# Fitting a minibinder to the strands of a DUF4377 protein

The binder covers a surface of β-strands and flanking loops on a DUF4377 domain-containing protein from Flavobacteriaceae. This surface offers backbone for strand pairing, hydrophobic patches and several acidic side chains. All structures and binding outcomes here are computed predictions, not measurements.

Target sequence: MKNLVKYCLPMVLLLVQSNISAQQKMEIQFGEPFTLLNNVSTTIGDKDHPMIIELTDFMEEWGYDAPPEVENRNYYSDVLYTIKIKAKETEKDISFYSSEINQEGDFSVDLMDYKLIILSDNYQNSSASIEMIINHL

Starting binder, 93 residues: NDPNSIFIPRENPPYYVHLRLKVSDNIEVFAGWEAADYEDGKYGDDPGELEIDVVYKDGSIKTYYVLVYDANEAQEAVFDVLKQAKREEAEAQ

Computed backbone of the complex, before any changes:
Amino acid sequence: MKNLVKYCLPMVLLLVQSNISAQQKMEIQFGEPFTLLNNVSTTIGDKDHPMIIELTDFMEEWGYDAPPEVENRNYYSDVLYTIKIKAKETEKDISFYSSEINQEGDFSVDLMDYKLIILSDNYQNSSASIEMIINHL
Amino acid sequence: NDPNSIFIPRENPPYYVHLRLKVSDNIEVFAGWEAADYEDGKYGDDPGELEIDVVYKDGSIKTYYVLVYDANEAQEAVFDVLKQAKREEAEAQ
């Protein structure tokens, strides 16, 4: 009688540990929109393909399309973003301008087995953020 | 050519630019560049002088001069200076 109880407890413990391991998934998954904050390292993906991503740099740029002596020259302003990605023991940087971003998902970058879709950006008071989707192909 | 750095350039980079980048609470970088020549609605083949100012919280300034051919090269030069400034700040702490 007592021997059956002893064997049942170890099996229950193993099942609990197995279930806990199977429930380890990323807070942010591939295909899910998320916001990347400046200098905040973010982990996304799934258990088999984790990715660490960070908006590491942004550079304000402004000027004109022609020298001062040219009549009707156009003023412009822009922001260059740099995103660092760590996946599959590889680290890559991607840089792109704010002016290239379109909210309808027109702007995307292919990287390794991933497609990065840049949805929008926000730049205020020396702080930047980017809303994006990453698909694993 | 670095296969781990992907830069998506603009098709028509500007020819008269100012750049600003805050590196840390202690360091801010400013740069100014213009193309060397402009004739008949086109820019010449000569490089323009890029001035890069690294401004520290204490008011001191380090200035670099670099010859570059377009605004994409100017941006690259500014990032090289930025990397150096970050490295020097880390070593001083």

The binder's first strand pairs with target Asp93 and Ser95, and its second with target Glu60, Trp62 and Tyr64. Its helix lies over target Met59 and Leu80. Each design is compared with the baseline, the best binder so far.

## The strands and their loops

Binder Ser5, in the first strand, only grazes target Asp93. What is the binding outcome of Ser5→Asp?

Prediction: No meaningful shift. Asp5 has no stable contact, and its neighbours lose their backbone hydrogen bonds to target Asp93. The start remains the baseline.

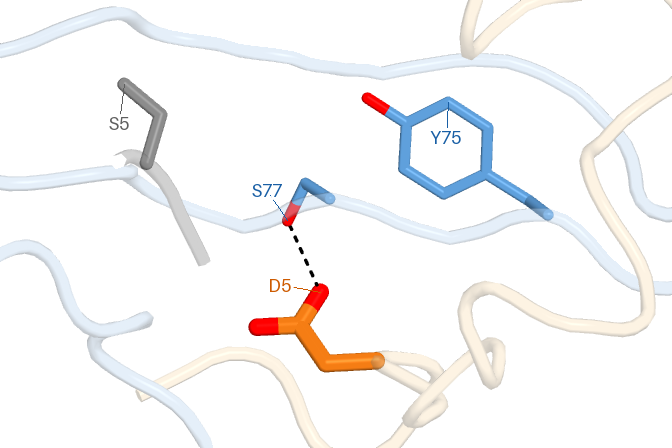
Ser5→Asp near target Tyr75 and Ser77, with the old binder overlaid on the new pose, the old side chain gray, the new one orange and target residues blue. In every panel, a dashed line is a polar contact in that particular model; a bond that most other predictions lack is treated as absent in the text.

Binder Arg10, in a loop, forms salt bridges with target Glu61 and Asp78, and both hydrogen-bonds to and rests against Tyr97. Is Arg10→Trp going to bind worse?

Prediction: No, about equally. Trp10 trades those contacts for packing against target Tyr76, which suggests that the salt bridges are replaceable.

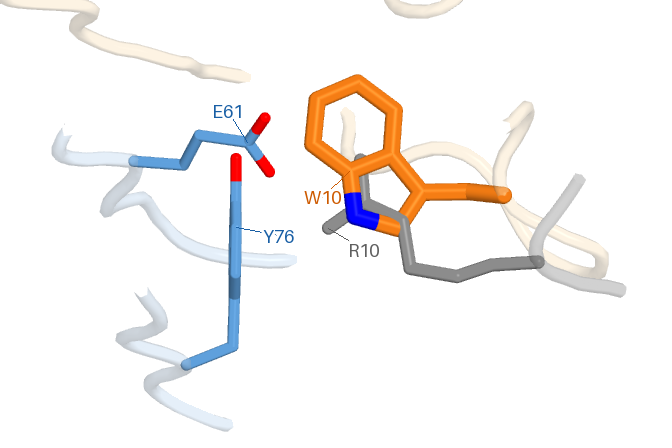
Arg10→Trp in overlay, with target Glu61 and Tyr76.

Binder loop residue Tyr38 lies against target Pro67 and Val70, while helix residue Leu82 brushes target Asp57. Do Tyr38→Phe and Leu82→Arg together bring stronger binding?

Prediction: No; binding matches the baseline. Arg82 gains a salt bridge to target Asp57, while Phe38 loses hold of the target loop. The two effects may cancel.

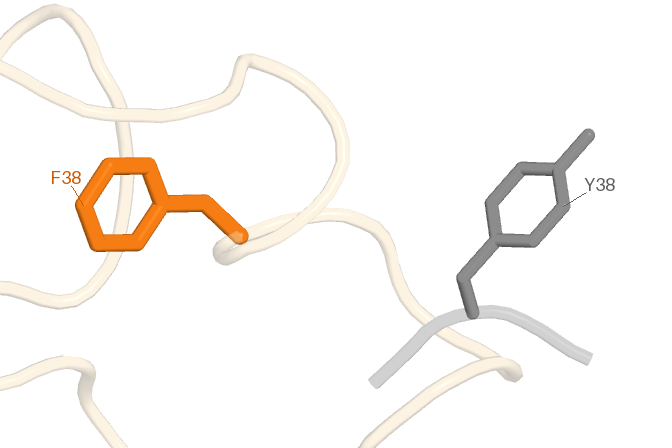
Tyr38→Phe in overlay, with no target residue near enough to draw.

Return to binder Arg10, paired with target Glu61 and Asp78. What comes of Arg10→Tyr?

Prediction: No real change. Tyr10 hydrogen-bonds to target Glu61 and packs against it, perhaps making up for the lost charge pairs.

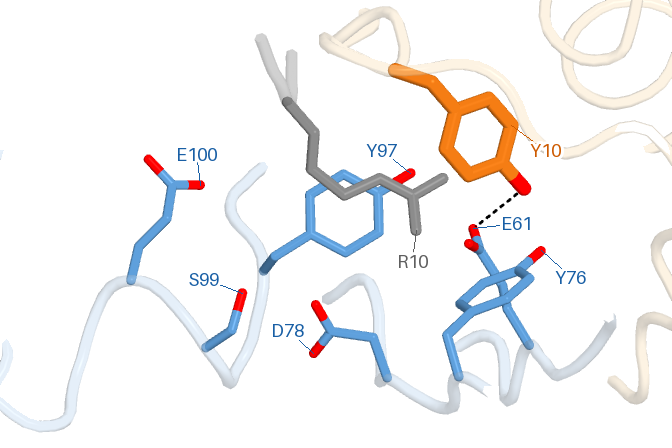
Arg10→Tyr among target Glu61, Tyr76, Asp78 and Tyr97.

Binder Tyr16, in the second strand, pairs its backbone with target Tyr64 and packs against that residue. Is Tyr16→Glu going to bind worse?

Prediction: No, far better, and this design becomes the baseline. Glu16 keeps both interactions, while the first strand's contacts rearrange around target Asp93 and Ser95. Nearby target Arg73 might favor a negative charge, but no salt bridge appears, and the contacts do not explain so large a gain.

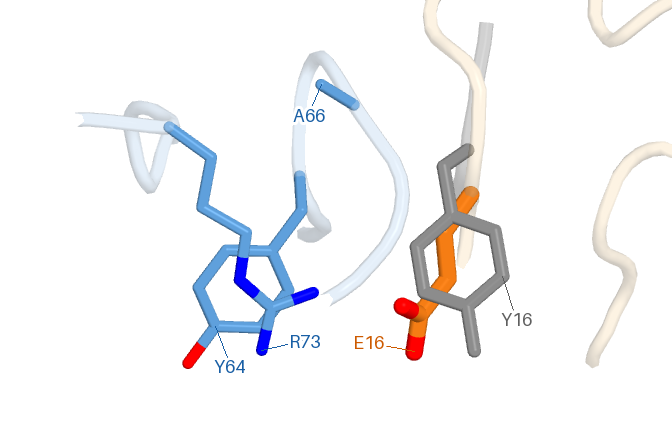
Tyr16→Glu beside target Tyr64, Ala66 and Arg73.

## The face around target Met59 and Glu61, and its edges

Binder Gln75, on the helix, touches target Met59 and hydrogen-bonds to Tyr97. Does Gln75→Tyr strengthen binding?

Prediction: No; it stays level with the baseline. The new tyrosine hydrogen-bonds to target Glu61 and Tyr97 and shifts its packing from Met59 to Glu61, apparently an even trade.

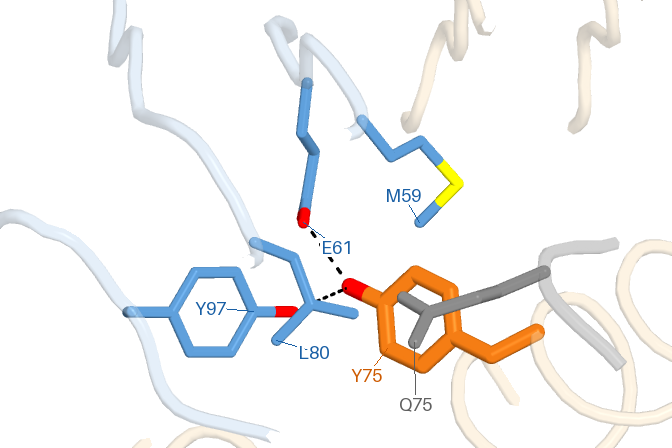
Gln75→Tyr with target Met59, Glu61, Leu80 and Tyr97.

In this baseline, binder Arg10 has a salt bridge to target Glu61 and leans on Tyr76 and Tyr97. What does Arg10→His do to binding?

Prediction: Nothing appreciable. His10 makes only a hydrogen bond to target Glu61, again suggesting that arginine's reach and charge are unnecessary.

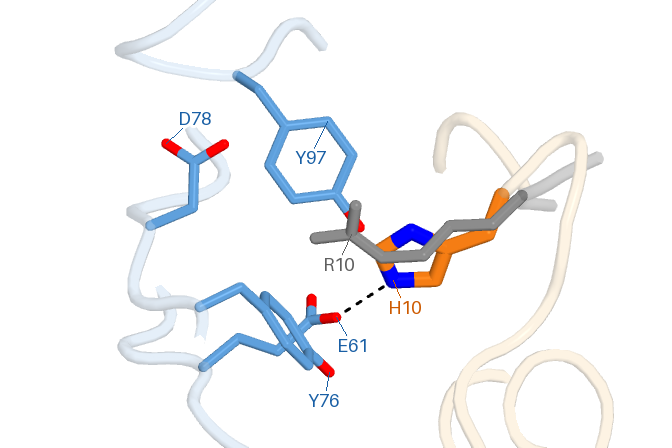
Arg10→His with target Glu61, Tyr76, Asp78 and Tyr97.

Binder Asn4, just before the first strand, skims target Asp93. Binder Ile6 sits against target Thr82 and Asp93, with a backbone hydrogen bond to Ser95. Will a design with Asn4→Asp and Ile6→Tyr bind worse?

Prediction: No, about as well. Asp4 puts a like charge near target Asp93, Tyr6 still meets target Thr82, and binder Ser5 takes over the bond to target Ser95. This end of the binder seems adaptable.

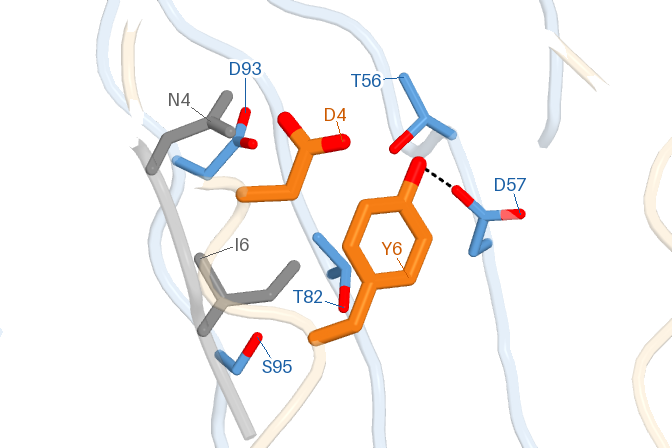
Asn4→Asp and Ile6→Tyr near target Thr82, Asp93 and Ser95.

Binder Leu21, in the second strand, rests on target Met59. Does Leu21→Tyr give tighter binding?

Prediction: No; it matches the baseline. Tyr21 spreads across target Asp57, Phe58 and Met59 and hydrogen-bonds to Asp57. A wider footprint need not mean a better design.

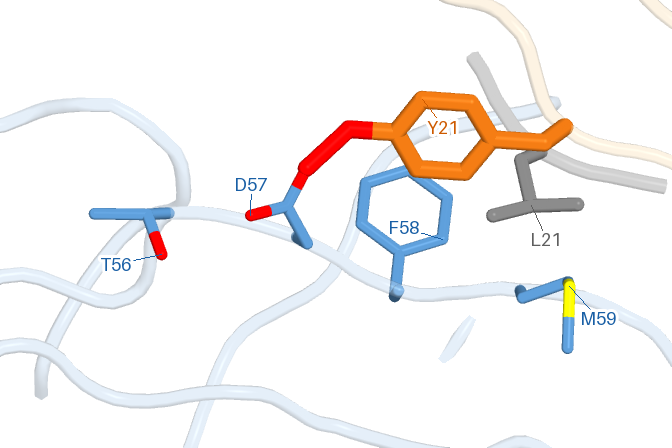
Leu21→Tyr alongside target Thr56, Asp57, Phe58 and Met59.

Consider binder Gln75 again, touching target Met59 and bonded to Tyr97. What is the outcome of Gln75→Val?

Prediction: An improvement, so Val75 joins Glu16 in the baseline. Valine makes only glancing contact with target Glu61, Leu80 and Tyr97, while binder Asn4 and Ile6 regain backbone pairing with target Asp93. Since the bulkier, hydrogen-bonding tyrosine brings no gain, a small nonpolar side chain may let the surrounding interface settle better.

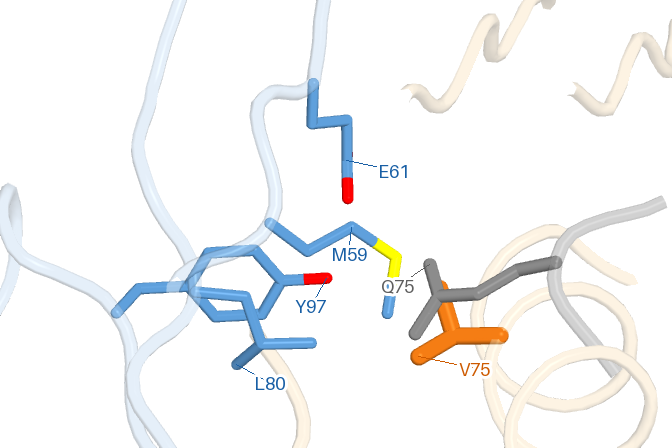
Gln75→Val with target Met59, Glu61, Leu80 and Tyr97.

## Side chains along the paired strands

Binder His18 lies against target Trp62 and pairs with its backbone. Is His18→Tyr going to weaken binding?

Prediction: No, binding is about equal. Tyr18 preserves both interactions, so either ring appears to suit the target's tryptophan.

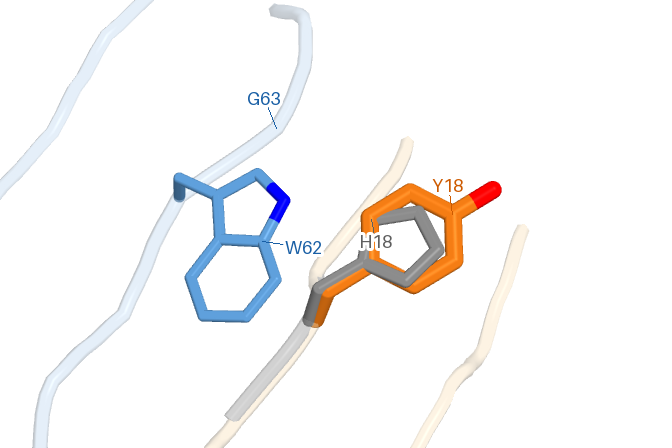
His18→Tyr beside target Trp62 and Gly63.

Binder Leu21 now contacts target Asp57 and Met59, and binder Lys86, on the helix, forms a salt bridge with that aspartate. Do Leu21→Phe and Lys86→Gln bring stronger binding?

Prediction: No; binding is comparable. Phe21 adds contact with target Phe58, and Gln86 has no lasting partner. Extra packing may offset the lost salt bridge, or neither may matter much.

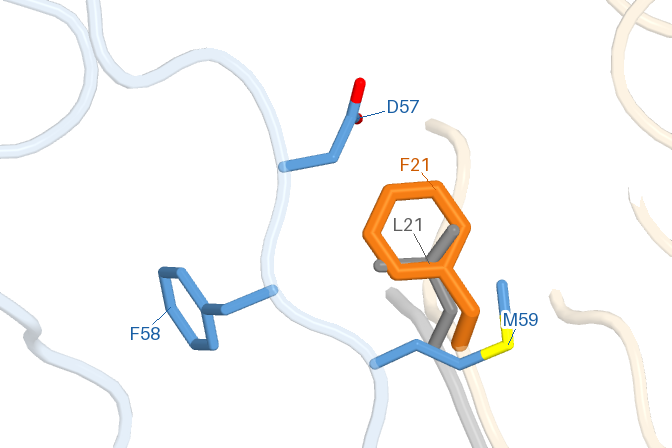
Leu21→Phe with target Asp57, Phe58 and Met59.

Binder Asn4 hydrogen-bonds to and packs against target Lys92, and pairs with Asp93. Binder Ile6 pairs with target Asp93 and Ser95 and touches Ile94. What follows from Asn4→Leu with Ile6→His?

Prediction: No meaningful shift. Leu4 merely brushes target Asp93, but His6 retains the isoleucine's contacts, plausibly because backbone pairing accepts varied side chains.

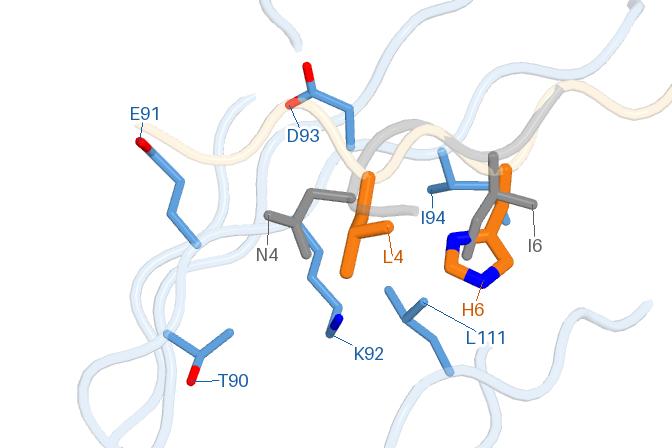
Asn4→Leu and Ile6→His near target Lys92, Asp93, Ile94 and Leu111.

Binder Phe7, in the first strand, nestles against target Leu80 and Tyr97. Will Phe7→Asp bind worse?

Prediction: No, about equally. Asp7 finds no stable partner, and binder Asn4 and Ile6 lose their backbone pairing. New packing elsewhere, including binder Ile8 on target Tyr97, may compensate, though the contacts do not fully explain this tolerance.

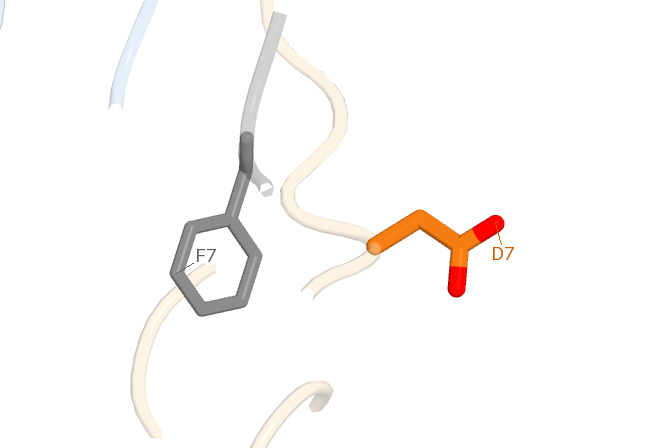
Phe7→Asp in overlay, with no target residue near enough to draw.

## The helix and the loops flanking the first strand

Binder Arg10 engages target Glu61 and Tyr97, while binder Phe79, on the helix, covers target Met59, Leu80 and Ser95. Do Arg10→Asn and Phe79→Leu bring stronger binding than the baseline's?

Prediction: Yes, stronger binding results, and both are carried forward. Asn10 scarcely reaches target Tyr97, and Leu79 keeps only target Leu80. Meanwhile binder Ile8 gains target Phe107 and binder Leu82 gains target Asp57. Smaller side chains may allow a closer fit, but neither substitution can be credited alone.

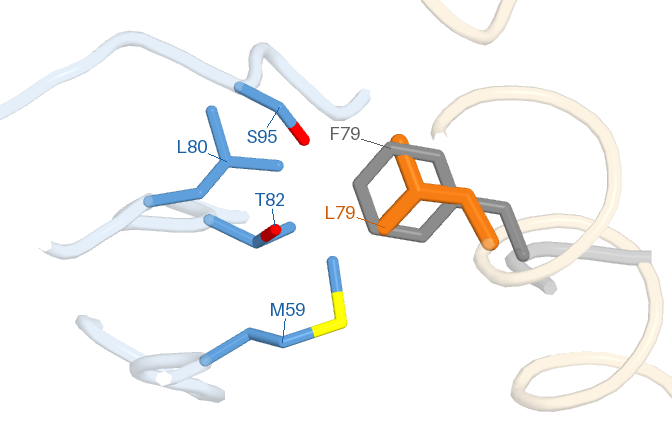
Phe79→Leu with target Met59, Leu80, Thr82 and Ser95.

Binder Pro3, in the N-terminal loop, hydrogen-bonds through its backbone to target Lys92. What is the outcome of Pro3→Gln?

Prediction: No appreciable change, so proline stays. Gln3 only grazes target Lys92, suggesting that the lost bond contributes little.

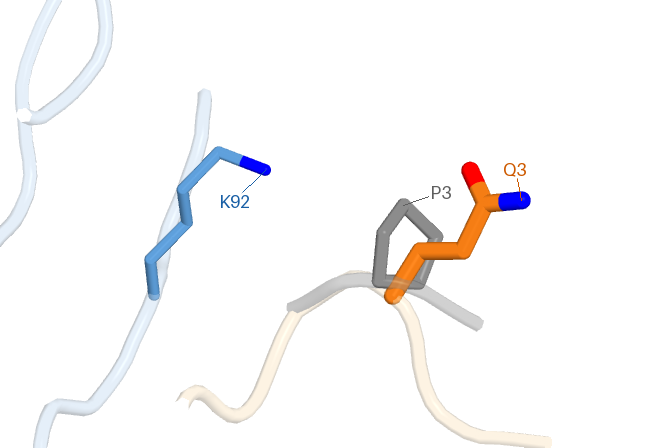
Pro3→Gln beside target Lys92.

## The whole interface

The best design carries Arg10→Asn, Tyr16→Glu, Gln75→Val and Phe79→Leu, and is predicted to bind far better than the start, with a confidently modelled interface.

Final sequence: NDPNSIFIPNENPPYEVHLRLKVSDNIEVFAGWEAADYEDGKYGDDPGELEIDVVYKDGSIKTYYVLVYDANEAVEAVLDVLKQAKREEAEAQ

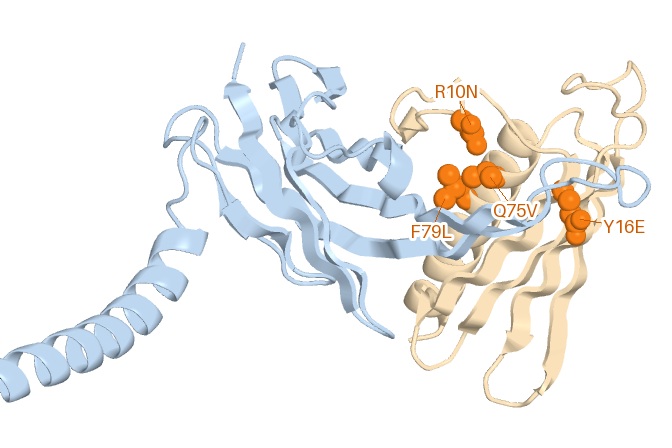
The final complex, with the target pale blue, the binder pale orange and side chains that differ from the start as orange spheres.

What does this target want from a binder? The predictions favor backbone pairing on two fronts: binder positions 15, 16, 18 and 20 along target Tyr64, Trp62 and Glu60, and the more forgiving positions 4, 6 and 8 along target Asp93 and Ser95. Hydrophobic packing accompanies it, with binder Ile8 against target Ile94, Phe96, Phe107 and Val109, and binder Leu19, Leu21 and Val78 around target Met59. A ring at binder position 18 meets target Trp62, and binder Arg20, Lys83 and Lys86 pair with target acids, although Lys86 appears replaceable alongside Leu21→Phe.

Among the binder side chains varied, the predictions most clearly favor glutamate at 16, then a small nonpolar residue at 75, and asparagine at 10 together with leucine at 79. They argue against adding aromatic bulk at 10, 21 or 75 merely to collect contacts, since those rings bring no predicted gain.